Substitutions in a minibinder against a PTS EIIB type-3 domain-containing protein

The target is a PTS EIIB type-3 domain-containing protein from Bacillota.

Target sequence: MKILLVCYGGLSTSMLVNRMKTAVAESKNLRDKNIVIEAWGKEEYYEKLDDTRIIMLGPQVSMLQEEVKKVALDHGYDVPVVVIDKDHYGAMEAVPVLLAAFDAMKANKEQKGG

Starting binder sequence: MTLREQLAQIEREVERAMEITGKKLRPADRAEFRMAALDFADGRLEASLLAFEGDDDKARELIRVFQDIKRRLEEILARQ

Co-folded model of the target and the binder:
């Protein structure tokens, strides 16, 4: 399963992705779940959607949320698209970002009935 | 309460325990807190996978997992 980040790129994004990979590898349970973490720019991400279960936007591209949801859906991916909390992104805090990703995936699976 | 409602409730209790514990966390307890947080992340992922199976035994297991994570966080907090 893929967690796809859409960002401007650069050092901060690379460090966050590496810290997320490290956190997954440290967890006995998460490392066995075949979690792939990739970051791509706004001109690239739509070619990288294979196996994507969630798209996370860097705070600097938060205005793209509706567009990215539509583009993903047009490619056959009905997945949550969420904006990374700017404080977690700025501090490169991997575990809060992972928690938010899985919360969004859980919410997407829950029925809206009732 | 349904099992889904119980699971949602204990998950919110873990979130609260993490927030409170994290604000007071001493350096010596960071590794233990990080492991509890990662176990919580795994539990959320597992909960997202249960949505269509209706498996009560797995839901009860996740409730127990989240209850244990909450206890671990409360023990860390008690040392602060």
């Amino acid at each position: 399963m893929k967690i796809l980040l859409v960002c401007y790129g650069g050092l901060s994004t690379s460090m966050l992705v590496n810290r997320m990979k490290t956190a997954v590898a440290e967890s006995k349970n998460l490392r066995d779940k075949n979690i792939v973490i990739e970051a791509w720019g706004k001109e690239e991400y739509y070619e990288k959607l294979d196996d994507t279960r969630i798209i996370m936007l860097g705070p600097q591209v938060s205005m793209l949320q509706e567009e990215v949801k539509k583009v993903a859906l047009d490619h056959g991916y009905d997945v949550p698209v969420v904006v990374i909390d700017k404080d977690h992104y700025g501090a490169m805090e991997a575990v809060p970002v992972l928690l938010a990703a899985f919360d969004a995936m859980k919410a997407n699976k829950e029925q809206k009935g009732g | 309460m349904t099992l889904r409602e119980q699971l949602a409730q204990i998950e919110r209790e873990v979130e609260r325990a993490m927030e409170i514990t994290g604000k007071k966390l001493r350096p010596a307890d960071r590794a233990e807190f990080r492991m509890a947080a990662l176990d919580f992340a795994d539990g959320r992922l597992e909960a997202s996978l249960l949505a269509f199976e209706g498996d009560d035994d797995k839901a009860r297991e996740l409730i127990r997992v989240f209850q244990d994570i909450k206890r671990r966080l409360e023990e860390i907090l008690a040392r602060q």

All structures and binding effects reported here are computed; none are measured.

The first mutant combines E46Q and F52L. In the starting binder, E46 on helix 2 forms a salt bridge with target K33, and loop residue F52 rests against target K109. The model estimates that the pair greatly diminishes binding. No reliable pose emerges, possibly because neutral glutamine gives up the charge pairing with the lysine.

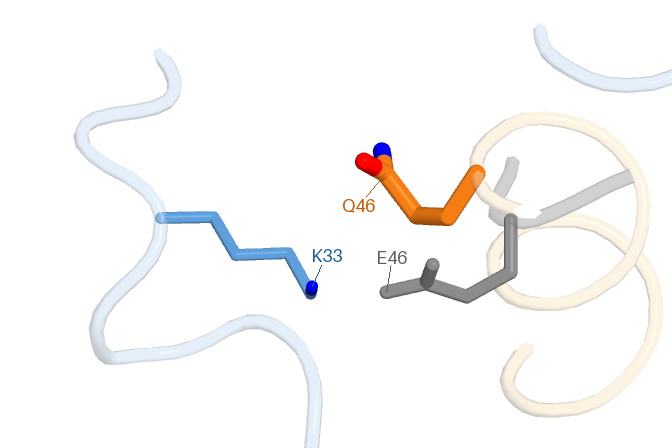
E46Q beside target K33, with the old side chain gray, the new one orange and target residues blue. Throughout, dashed lines are the polar contacts of just the one model drawn; only those that persist from model to model count as bonds in the text.

The next mutant pairs F52L with R34E, which replaces a helix 2 arginine bridged to target E26. In a word, predicted binding is better. The binder shifts: E34 meets target V95, R30 bridges to target E93, and M35 and A37 reach target S27 and L99, respectively. L52 has no steady partner, and E11 leaves target K106. The new register may outweigh repulsion between E34 and target E93. This mutant becomes the parent, the design on which further substitutions are made.

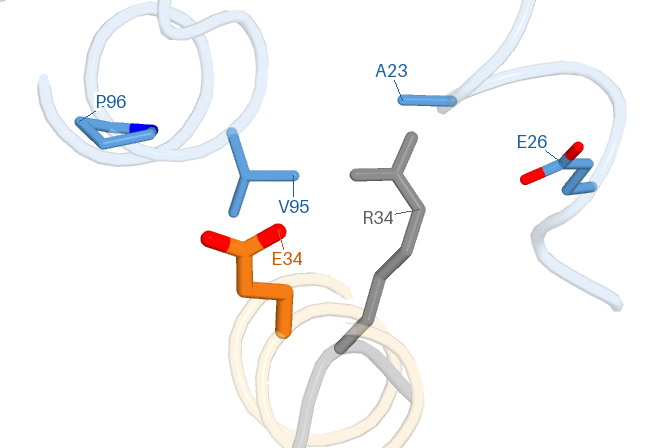
R34E with target A23, E26, V95 and P96.

E34F and A37I enlarge two helix 2 residues that lie against target V95 and L99, respectively. Against the parent, this mutant is predicted to lose heavily on binding. It cannot be placed with confidence. Although the patch is hydrophobic, it may lack room for the added bulk.

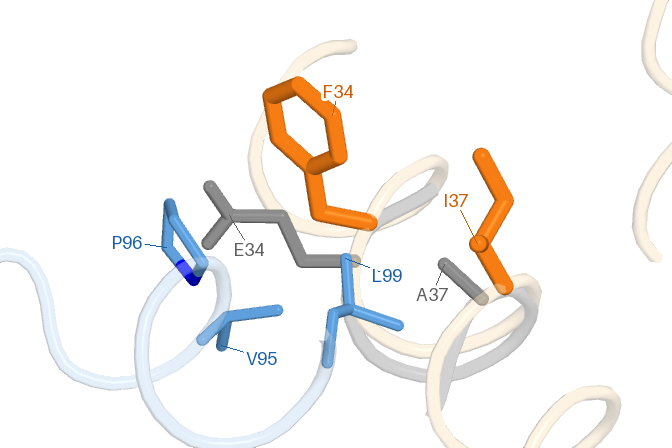
E34F and A37I with target V95, P96 and L99.

R44A and S48E lie further along helix 2, where R44 bridges to target D103 and contacts target K106, and S48 grazes target K106 and K109. With both present, the binder's hold is expected to stay about the same. A44 still meets target K106, while E48 contacts both lysines but approaches the like-charged target E110. Gains and losses may cancel, and the parent is kept.

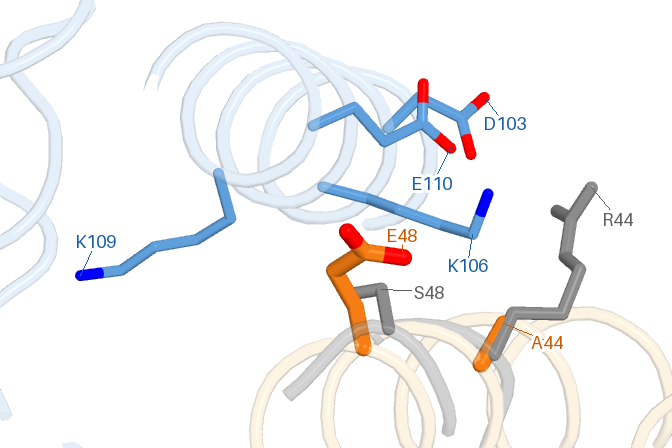
R44A and S48E with target D103, K106, K109 and E110.

A41M and E46Y change a helix 2 alanine that touches target F102 and the glutamate paired with target K33. The model estimates a steep drop in binding. It finds no dependable pose; methionine may crowd the aromatic ring, and tyrosine cannot replace the salt bridge, but the two effects are not separated.

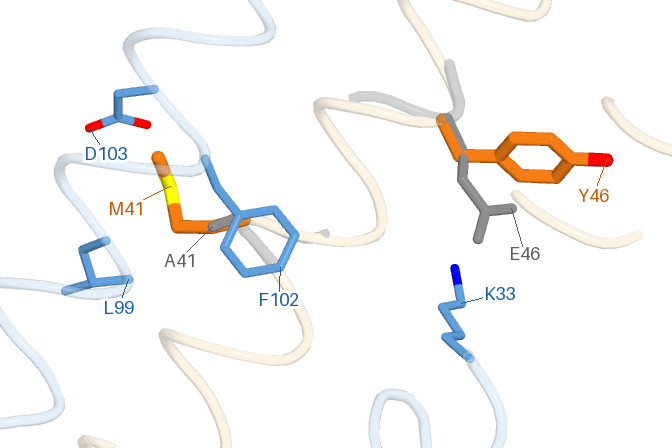
A41M and E46Y laid onto the parent's pose, with target K33, L99, F102 and D103.

D42N and R44Q neutralize two helix 2 charges. D42 sits against target L30 and F102 and bridges to target K33, while R44 pairs with target D103. The predicted effect on binding is, in a word, worse. Both amides keep some packing, but N42 leaves target K33 and both bridges disappear, as does the one from R30 to target E93. These losses together may loosen the helix.

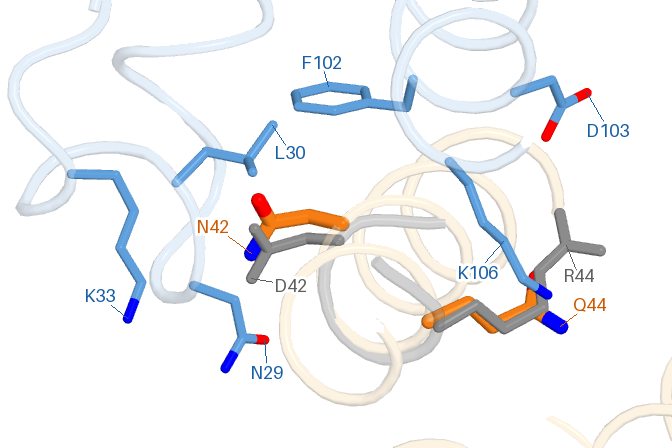
D42N and R44Q with target L30, K33, F102, D103 and K106.

R30Q replaces the helix 2 arginine paired with target E93, and V65L enlarges a helix 3 residue that brushes target N29. Compared with the parent, the mutant likely loses on modelled binding. Q30 has no stable partner and L65 remains peripheral. A new hydrogen bond from D39 to target N29 apparently fails to offset the missing salt bridge.

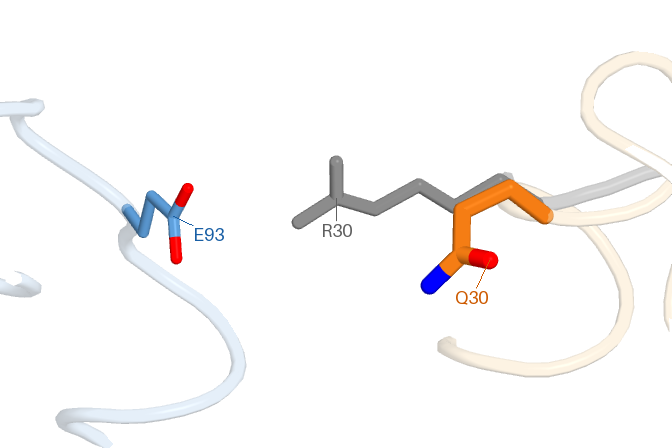
R30Q with target E93.

R30A changes the same arginine, alongside A37K at the alanine resting on target L99. With these in place, the binder's grip is predicted to loosen. A30 loses contact with target E93, while K37 still lies against target L99. The lost bridge is again a plausible cause, though a charge beside leucine may also be costly.

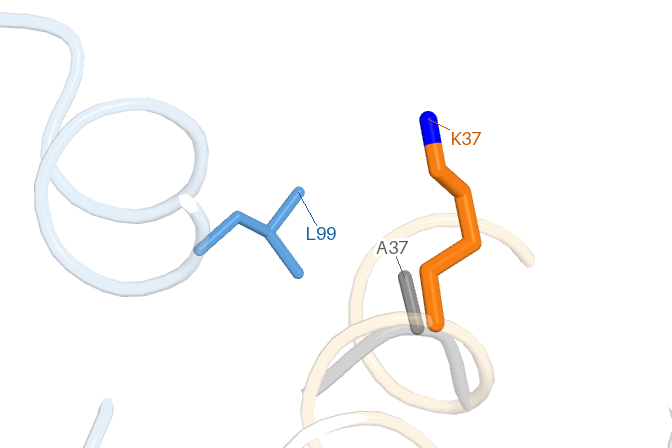
A37K with target L99.

E34G and S48A shrink two helix 2 residues: E34 touches target V95 near target E93, and S48 skims target K106 and K109. The model estimates that they diminish binding. G34 hardly reaches target V95, A48 stays marginal, and R30 loses target E93, although D68 gains a bridge to target K28. Glycine may sacrifice both packing and helix stability.

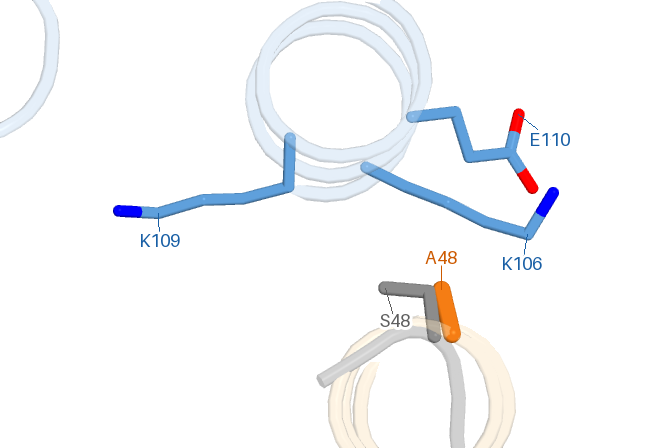
S48A with target K106, K109 and E110.

L49Y alters a leucine near the end of helix 2 that contacts target K109, and Q67E alters a helix 3 residue with no steady target contact. Summed up in a word, computed binding is better. Y49 keeps the same partner and E67 gains none, so the contacts do not explain the improvement. Both substitutions pass into the new parent.

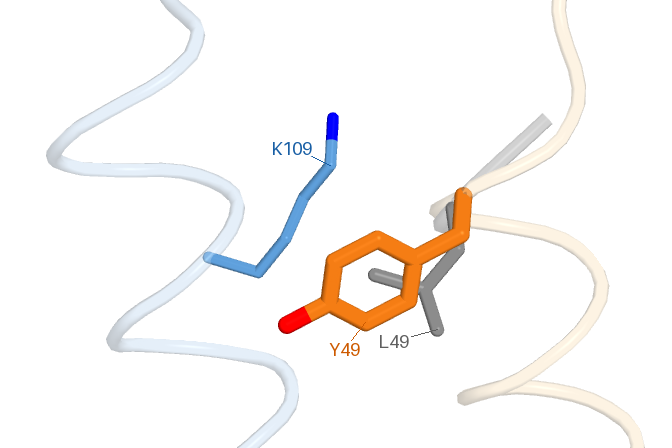
L49Y with target K109.

M35L and L45F exchange hydrophobic residues on helix 2, where M35 lies against target E26 and S27, and L45 against target F102, M105 and K106. This mutant is predicted to lose to the parent on binding. F45 keeps those partners, but L35 loses target S27 and D42 loses target F102, while D39 and D68 gain polar contacts with target N29 and K28. The rigid ring may disturb neighbouring packing.

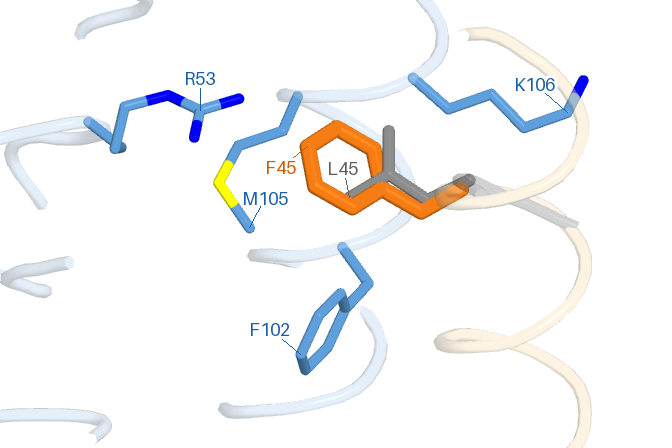
L45F with target R53, F102, M105 and K106.

D39S and D42I replace two aspartates in the middle of helix 2. D39 hydrogen-bonds to target S27 and touches target N29; D42 contacts target L30, K33 and F102. Provided both substitutions are present, the hold is expected to weaken sharply. No credible pose results. Serine may be too short for the polar contacts, and branched isoleucine may fit poorly beside the lysine.

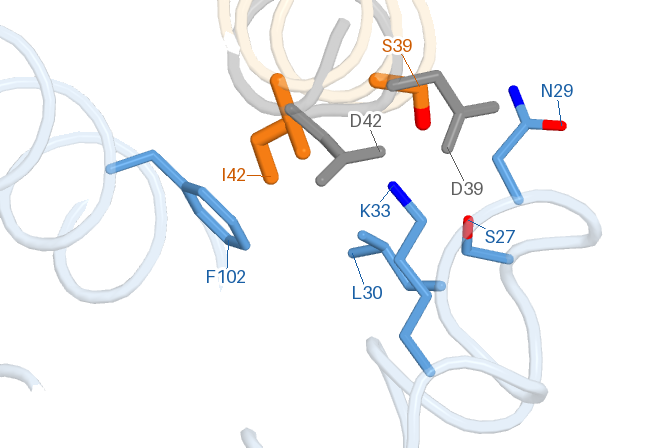
D39S and D42I laid onto the parent's pose, with target S27, N29, L30, K33 and F102.

D42P and R44P put prolines at the helix 2 positions bridged to target K33 and D103. The model estimates essentially no change in binding. Both bridges vanish, but P42 still fits against target L30, K33 and F102, and P44 against target K106. L38 and L45 lose some hydrophobic contacts, while E11 gains a bridge to target K106 and D39 a hydrogen bond to target N29, which may compensate. Proline usually disrupts helices, so the tie merits caution. The parent is retained.

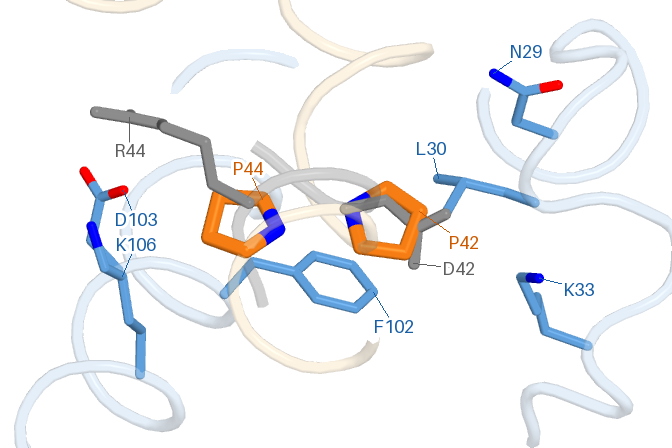
D42P and R44P with target L30, K33, F102, D103 and K106.

M35L returns with L45R, at the positions facing target E26 and S27 and target F102, M105 and K106, respectively. The one-word prediction for binding is better. L35 keeps both partners, and R45 contacts target M1, M105 and K106 despite the nearby positive charges of target K33 and R53. L38 gains target V95, D39 bonds to the backbone of target N29, and S48 settles against target K106; A37, L38 and R44 give up contacts with target L99, F102 and D103, respectively. Since M35L also accompanied L45F, arginine accounts for the difference between those mutants, perhaps because its flexible chain lets the helix reseat. Both substitutions are carried forward.

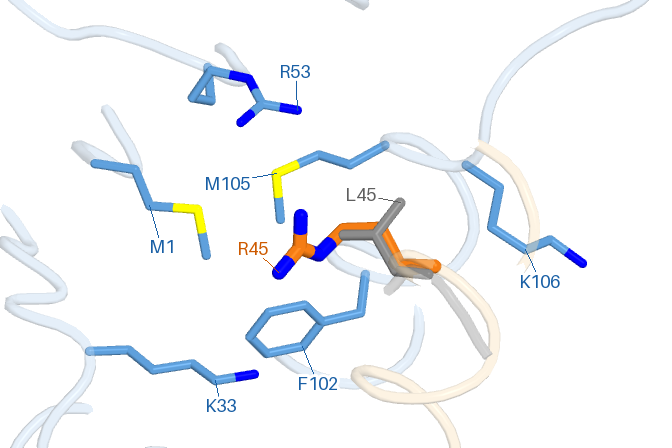
L45R with target M1, K33, R53, F102, M105 and K106.

E34I and S48D replace the glutamate against target V95 and the serine that now touches target K106 and hydrogen-bonds to the backbone of target A107. Against the parent, the pair likely loses by a wide margin in predicted binding. The pose is unresolved. Aspartate cannot donate a hydrogen bond as serine does, and isoleucine may be the wrong shape beside the valine.

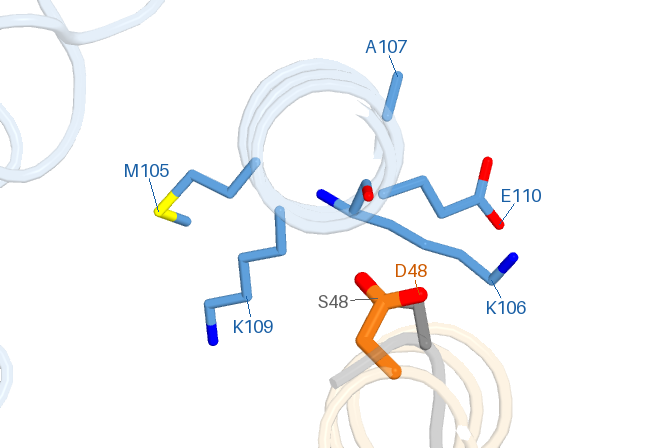
S48D with target M105, K106, A107, K109 and E110.

A37G and Y49S trim an alanine that grazes target L99 and a tyrosine that contacts target K106 and A107 and hydrogen-bonds to the backbone of target M105. With both present, the hold is predicted to loosen greatly. The binder has no well-defined placement. Serine probably lacks the tyrosine's reach, and glycine may destabilize helix 2.

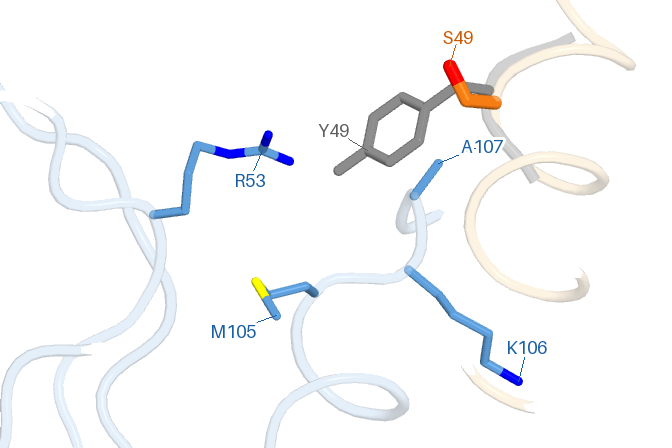
Y49S laid onto the parent's pose, with target R53, M105, K106 and A107.

The best design is the M35L and L45R mutant, which also inherits R34E, F52L, L49Y and Q67E. Its interface is confidently modelled, and its predicted binding is far better than that of the starting binder.

Final binder sequence: MTLREQLAQIEREVERAMEITGKKLRPADRAEFELAALDFADGRREASYLALEGDDDKARELIRVFEDIKRRLEEILARQ

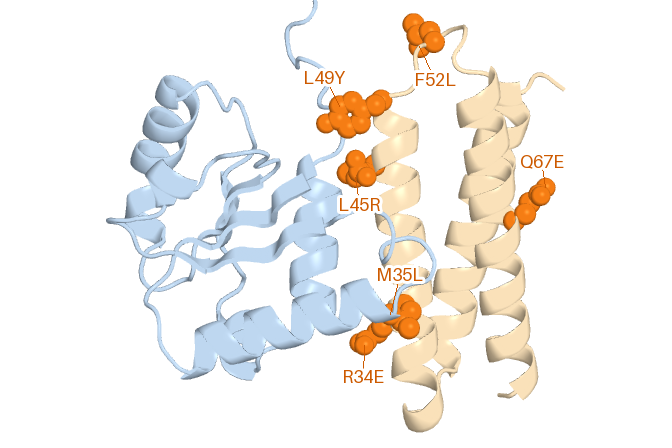
The final complex, with the target pale blue, the binder pale orange and side chains that differ from the start as orange spheres.

The predictions favor an interface carried by binder helix 2, with L38 against the hydrophobic target residues V95, L98 and L99, and L35 against target E26 and S27. Complementary charges surround this centre: R30 pairs with target E93, D42 and E46 with target K33, and helix 3 residue D68 with target K28. Hydrogen-bonding side chains suit positions 39, 48 and 49, where aspartate, serine and tyrosine reach the target backbone. Glutamate at 34 and a long, flexible arginine at 45 fare best among the residues tried, while the charge at 44 appears dispensable, and packing may matter more than charge at 42.

The predictions disfavor removing the charge at binder positions 30 or 46, placing bulky hydrophobic residues at 34, 37 or 41 or phenylalanine at 45, shortening Y49, and introducing glycine into helix 2. Because every mutant carries two substitutions, these preferences for single positions remain inferences.